# Mutating a nanobody against the LprI N-terminal domain-containing protein

The target is the lysozyme inhibitor LprI N-terminal domain-containing protein from Rhodanobacter sp. B04.

Target sequence: MIRIFLRLFLVLGSTQCLAQKADYELMPKKVLLQMTTVNVLIPQARSQQADFQSAIGEAMASRVASCELRHLEGTTTDSEARVLYFTWGAGQKREKEEVVAKFGNDDYTSAIAKYVDAVSDCLEETILLKKKLLEIAQASP

Starting nanobody, numbered sequentially along the chain: QVQLVESGGALVQPGGSLRLSCAASGFTFSPFLIRWYRQAPGKEREWVAGMIVFFGLSSYEDSVKGRFTISRDDARNTVYLQMNSLKPEDTAVYYCNVISDNIYWGQGTQVTVSS

Modelled complex:
Amino acid sequence: MIRIFLRLFLVLGSTQCLAQKADYELMPKKVLLQMTTVNVLIPQARSQQADFQSAIGEAMASRVASCELRHLEGTTTDSEARVLYFTWGAGQKREKEEVVAKFGNDDYTSAIAKYVDAVSDCLEETILLKKKLLEIAQASP
Amino acid sequence: QVQLVESGGALVQPGGSLRLSCAASGFTFSPFLIRWYRQAPGKEREWVAGMIVFFGLSSYEDSVKGRFTISRDDARNTVYLQMNSLKPEDTAVYYCNVISDNIYWGQGTQVTVSS
């Protein structure tokens, strides 16, 4: 049982990693970005909203991640979405040199620029909304 | 209360270098996003560079790529803009911008590139 379970776990984990490595050139952009959202955008947005420590904080984190996903869906190419997924969307950040060696500097640089733009736009919008919500909550009797 | 104070702006010859600093004053400085903007006389403020702090990921406006580098000193809670190969077109007031618990702006520091 343990041997079969470990083999199934290793096969599922290894197959998903190896298949994602081997198959991510064939994966649709939407799937690549959705997996990046689950593994990176949502956790990052939660850490950015931890100062709320509340249901408002979770709502703001969901809003940031959804904004970023929509931004990336609208701005990235399929190749750039693969770069983002390979870089850290699979759960661990790879070093720039490894990513550039695989995809080239132009695709890496462009993908990162679009990610930085998405974070910049979406975090700024959400901070302004957060401030408005806090003002409303503090004014309520 | 967090305040951002920029420094390092100066008059420099074309081809020269400057390092701008942006230091936080206040009790807590935990930025998520660091940005540099600039505003030339008679022009709108434009984005120059940005960094997502957690990942150390940086992006640059096309005209400054390869010449400017954004960085952070974790120990000093200070952000930098290293500007190399400066051109007259880089003349502007440079502003530090930080997103953390709020959106913070520095007062600006003047960079003048002239012979």

All structures and binding effects here are computed predictions that only experiments could confirm.

## I to L at position 99 and N to D at position 102

Versus the starting baseline, this CDR3 mutant is predicted to be the stronger binder. Leucine keeps isoleucine's contacts with target L123 and E124 and also reaches I127. Aspartate replaces asparagine's hydrogen bond to target K131 with a salt bridge. Either broader packing or charge pairing could help, and both mutations enter the baseline.

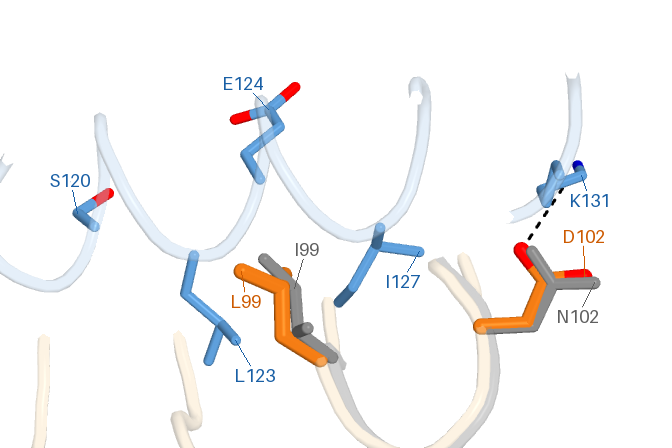
Mutations to L99 and D102 beside target L123, I127 and K131, with old side chains gray, new ones orange and target residues blue. These views use one predicted model apiece and draw its polar contacts as dashes; the discussion ignores those that don't recur across predictions.

## L to V at position 33

Against the baseline, this CDR1 mutation is predicted to make a better binder. Valine rests against target S120, as leucine does. Nearby, binder L99 trades target I127 for S120, and binder R35 loses its hydrogen bond to that serine. The shorter side chain may let the nanobody settle more comfortably against the helix. V33 is carried forward.

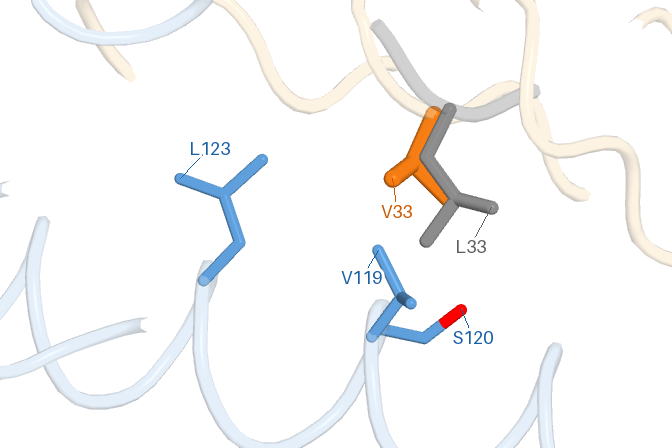
L to V at position 33, beside target V119, S120 and L123.

## S to I at position 59 and S to N at position 100

This pair counts as a heavy loss for predicted binding. In the baseline, S59 in CDR2 lies against target A113 and V116, while S100 in CDR3 only grazes target I127. The mutant cannot be placed reliably, so crowding by the larger isoleucine remains a guess. Both serines stay.

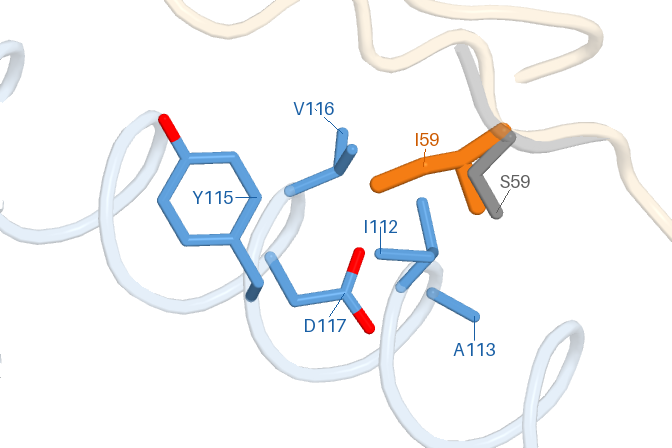
S to I at position 59, laid onto the baseline pose near target A113 and V116.

## S to W at position 58 and D to M at position 101

With these mutations, the nanobody is expected to hold the target far less firmly. In CDR2, S58 skims target I112 and V116, whereas tryptophan skims only I112. In CDR3, methionine exchanges aspartate's marginal contact with target I127 for packing against target D51. These contacts do not explain so large a loss, and neither mutation is kept.

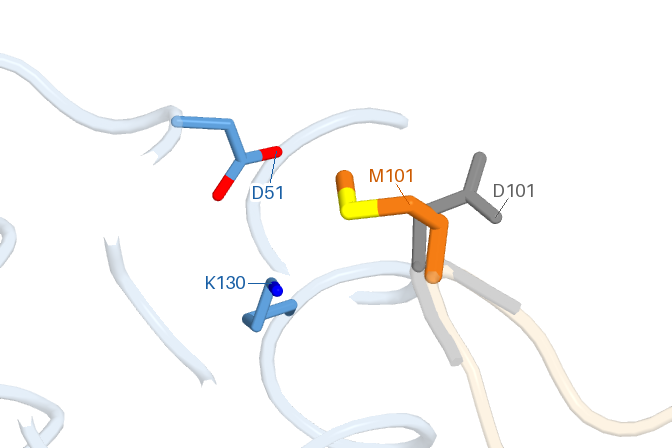
D to M at position 101, near target D51 and K130.

## G to D at position 50 and F to Y at position 55

Versus the baseline, this CDR2 mutant is predicted to be much the weaker binder. Binder G50 originally brushes target V116, and binder F55 meets target V40 and K93. No dependable arrangement emerges for the mutant. A charge beside the nonpolar V116 could be costly, though the tyrosine's hydroxyl may also contribute. The baseline stands.

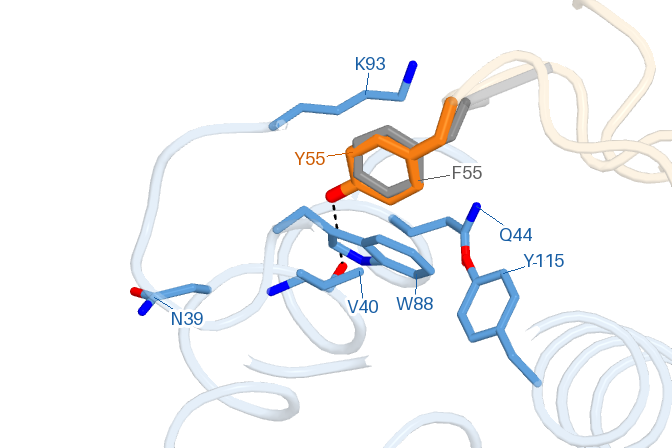
F to Y at position 55, with target V40, W88, K93 and Y115.

## F to K at position 32 and S to T at position 59

Against the baseline, these mutations are predicted to leave a poorer binder. In CDR1, lysine retains phenylalanine's contacts with target Q48 and L123 but loses S47. In CDR2, threonine adds target I112 to serine's A113 and V116, while binder F55 shifts from target K93 to Y115. The new charge or the extra methyl group may fit badly, and both mutations are dropped.

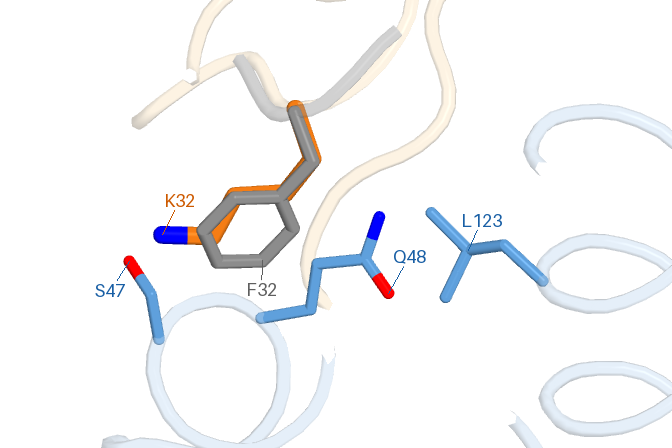
F to K at position 32, beside target S47, Q48 and L123.

## F to V at position 32, L to V at position 99 and S to I at position 100

This trio is a large setback for computed binding. Binder V32 loses target S47, and binder V99 gives up target S120 and E124, keeping only L123. Like serine, I100 hardly reaches target I127. Binder R35 regains its hydrogen bond to target S120, and binder F55 picks up target Q44, evidently without compensating. Valine may be too short at position 99, although its effect is not isolated. The baseline is unchanged.

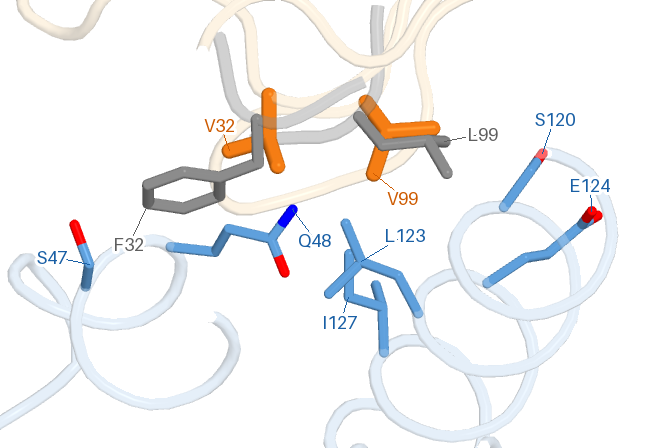
Mutations to V32 and V99, with target S47, Q48, S120, L123 and E124.

## F to N at position 32, F to N at position 55 and S to T at position 58

With these mutations, the nanobody is predicted to hold the target more firmly. Binder N55 gives up phenylalanine's packing against target V40 and K93, but makes a backbone hydrogen bond with K93 and both touches and hydrogen-bonds to target Y115. Binder N32 keeps only target Q48, and T58 remains as peripheral as serine. Elsewhere, binder F54 gains target P43, and framework K65 reaches target T109.

The hydrogen bonds plausibly outweigh the lost aromatic packing, but no single mutation can claim the gain. All three join the baseline.

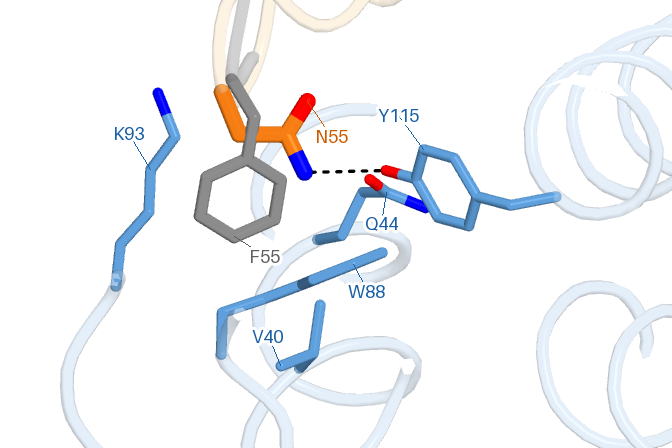
F to N at position 55, among target V40, W88, K93 and Y115.

## D to N at position 102

Versus the baseline, this reversion is predicted to be about as good a binder. The salt bridge to target K131 becomes a hydrogen bond again, and binder K65 leaves target T109. The charge therefore seems dispensable, which suggests that L99 supplies the gain in the first mutant. The baseline keeps D102.

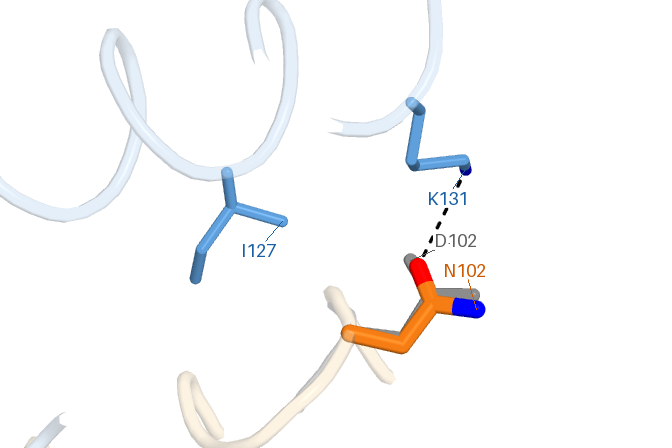
D to N at position 102, beside target I127 and K131.

## I to M at position 52 and N to D at position 55

Against the baseline, this CDR2 pair is expected to give a poorer binder. Methionine covers the same target residues as isoleucine: Y115, V116 and V119. Aspartate preserves asparagine's bonds to target K93 and Y115, adding packing and a hydrogen bond with W88. The cost of stripping water from a charge, or of ordering a flexible methionine, may exceed the value of these additions. Neither mutation is retained.

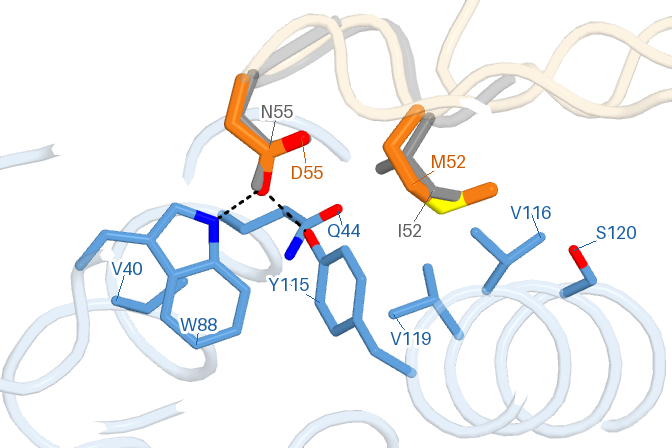
Mutations to M52 and D55, near target W88, Y115, V116 and V119.

## N to Y at position 55, L to R at position 99 and D to W at position 102

This combination is a severe loss for predicted binding. The baseline residues engage target K93 and Y115, the helix around L123, and K131, respectively, but the mutant has no trustworthy placement to compare. All three side chains grow, and arginine brings charge beside a target leucine, so size and polarity are both possible causes. The mutant is set aside.

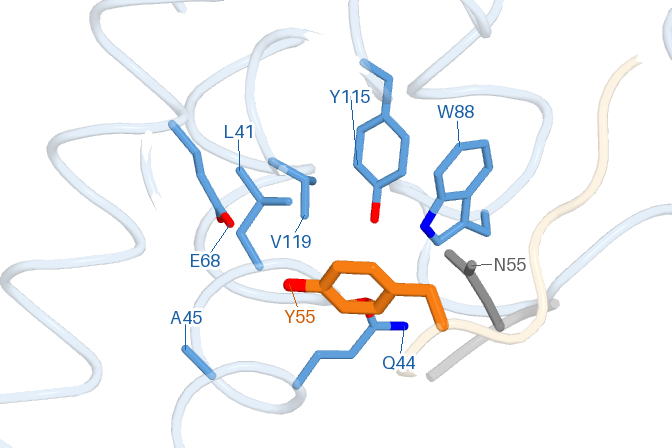
N to Y at position 55, with target Q44, W88 and Y115.

## L to F at position 99

With phenylalanine here, the nanobody is expected to grip the target far less firmly. The ring still meets target L123 and E124 but loses S120, and binder I103 loses target L128. A rigid aromatic group probably disturbs how CDR3 lies along the helix. L99 stays.

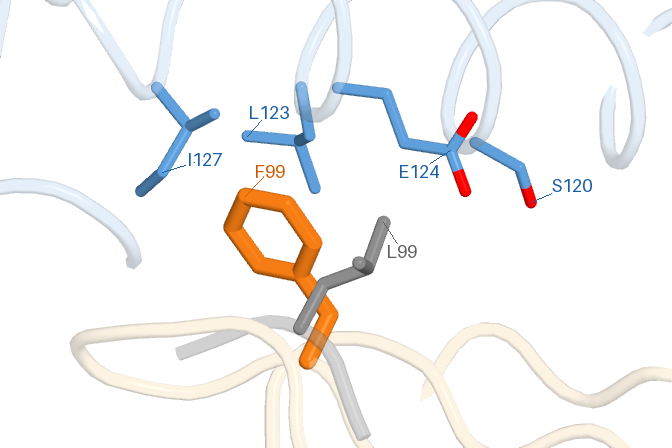
L to F at position 99, beside target S120, L123, E124 and I127.

## D to S at position 102

Versus the baseline, the serine mutant is predicted to bind about equally well. Both the packing and the salt bridge with target K131 disappear, leaving a glancing contact with I127. An exposed ion pair competes with water, which may be why this one is worth so little. D102 remains in the baseline.

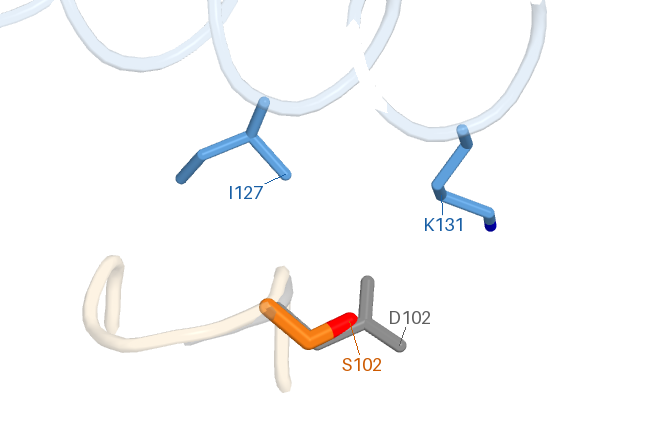
D to S at position 102, near target I127 and K131.

## V to A at position 33 and I to L at position 103

Against the baseline, these mutations are predicted to weaken binding. In CDR1, alanine scarcely reaches target S120, where valine sits snugly. In CDR3, leucine keeps target E124 and L128 but loses I127. Binder I52, F54 and K65 also lose target Y115, P43 and T109, respectively, suggesting that small changes in shape spread across the interface. Both mutations are discarded.

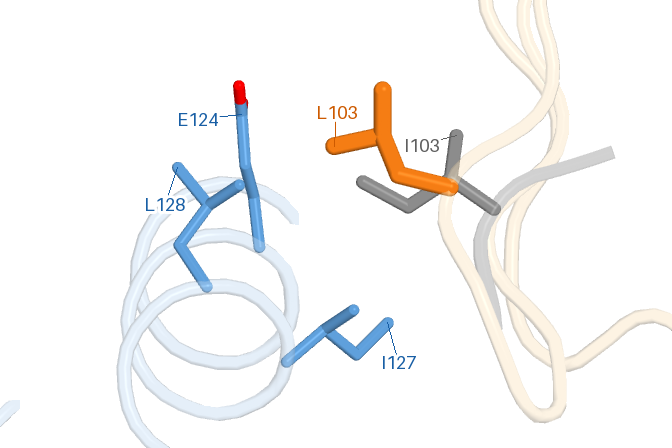
I to L at position 103, beside target E124, I127 and L128.

## I to L at position 52, L to I at position 57 and S to R at position 100

This set counts as a loss for modelled binding. In CDR2, L52 keeps isoleucine's partners, but I57 loses target K93 and I112 while retaining W88 and Y115. Binder R100, like serine, only skirts target I127. Binder F54 moves from target P43 and S47 to Q48 and V119, binder N55 stops packing against target Y115, and binder N32 gains target L123. Altered branching may reseat CDR2 less favorably, though the arginine could also matter. None is adopted.

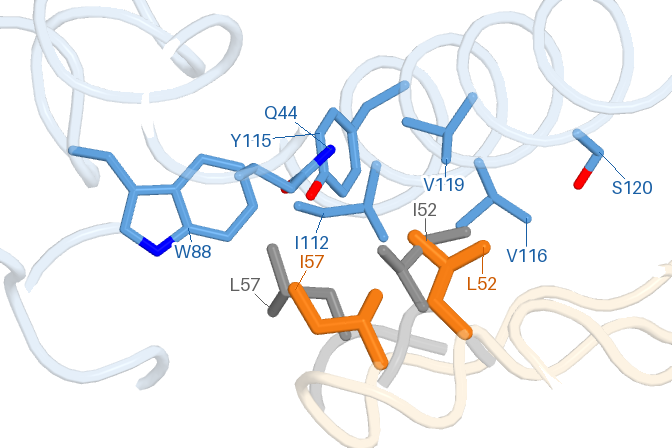
Mutations to L52 and I57, among target W88, I112, Y115, V116 and V119.

## S to P at position 30, N to L at position 32 and L to D at position 57

With these mutations, the predicted hold on the target is far weaker. In the baseline, binder S30 in CDR1 has no steady partner, N32 touches target Q48, and L57 nestles among target W88, K93, I112 and Y115. The mutant's placement is uncertain. Aspartate probably suits that largely hydrophobic patch poorly, but the CDR1 mutations may contribute too. The baseline is kept.

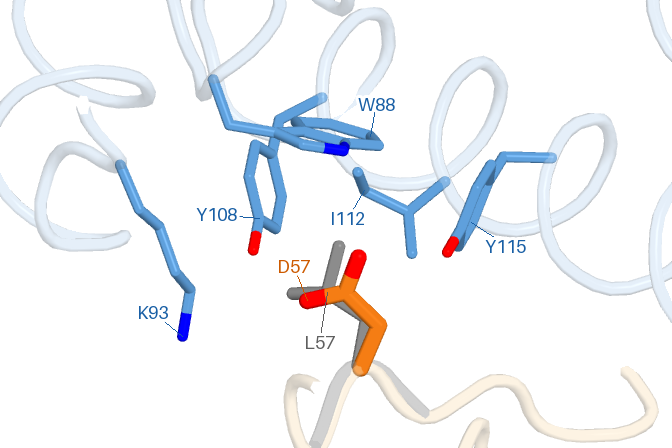
L to D at position 57, laid onto the baseline pose near target W88, K93, I112 and Y115.

## What this target wants from a binder

The best design carries N32, V33, N55, T58, L99 and D102. It is predicted to bind far better than the starting nanobody, with a confidently modelled interface.

Final sequence: QVQLVESGGALVQPGGSLRLSCAASGFTFSPNVIRWYRQAPGKEREWVAGMIVFNGLTSYEDSVKGRFTISRDDARNTVYLQMNSLKPEDTAVYYCNVLSDDIYWGQGTQVTVSS

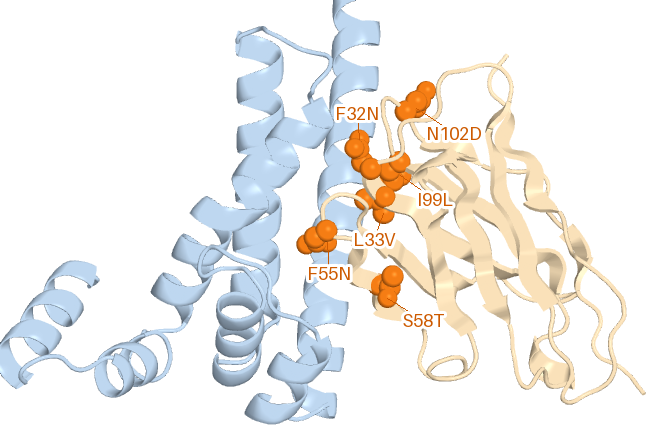
The final complex, with the target pale blue, the nanobody pale orange and side chains that differ from the start as orange spheres.

The predictions favor medium-sized aliphatic side chains along the target's helical face from I112 to L128. Binder I52 and L57 cover the patch around target Y115, V33 meets target S120, and L99 and I103 continue from target L123 to L128. Single mutations give the clearest guidance: valine over leucine at position 33, and leucine over phenylalanine at position 99.

Around this core, the favored design has a neutral hydrogen-bonding N55 and small residues at positions 50 and 59, although that evidence comes from combined mutations. Binder R35 pairs with target E124, and binder F54 lies against target P43, Q44 and S47, but neither is tested by mutation. Position 102 accepts aspartate, asparagine or serine about equally.

The predictions argue against an aromatic ring at position 99 and, less directly, against charge at positions 50, 55, 57 and 99 or bulky residues at 58 and 59. They appear to reward a close fit in shape and polarity more than additional contacts.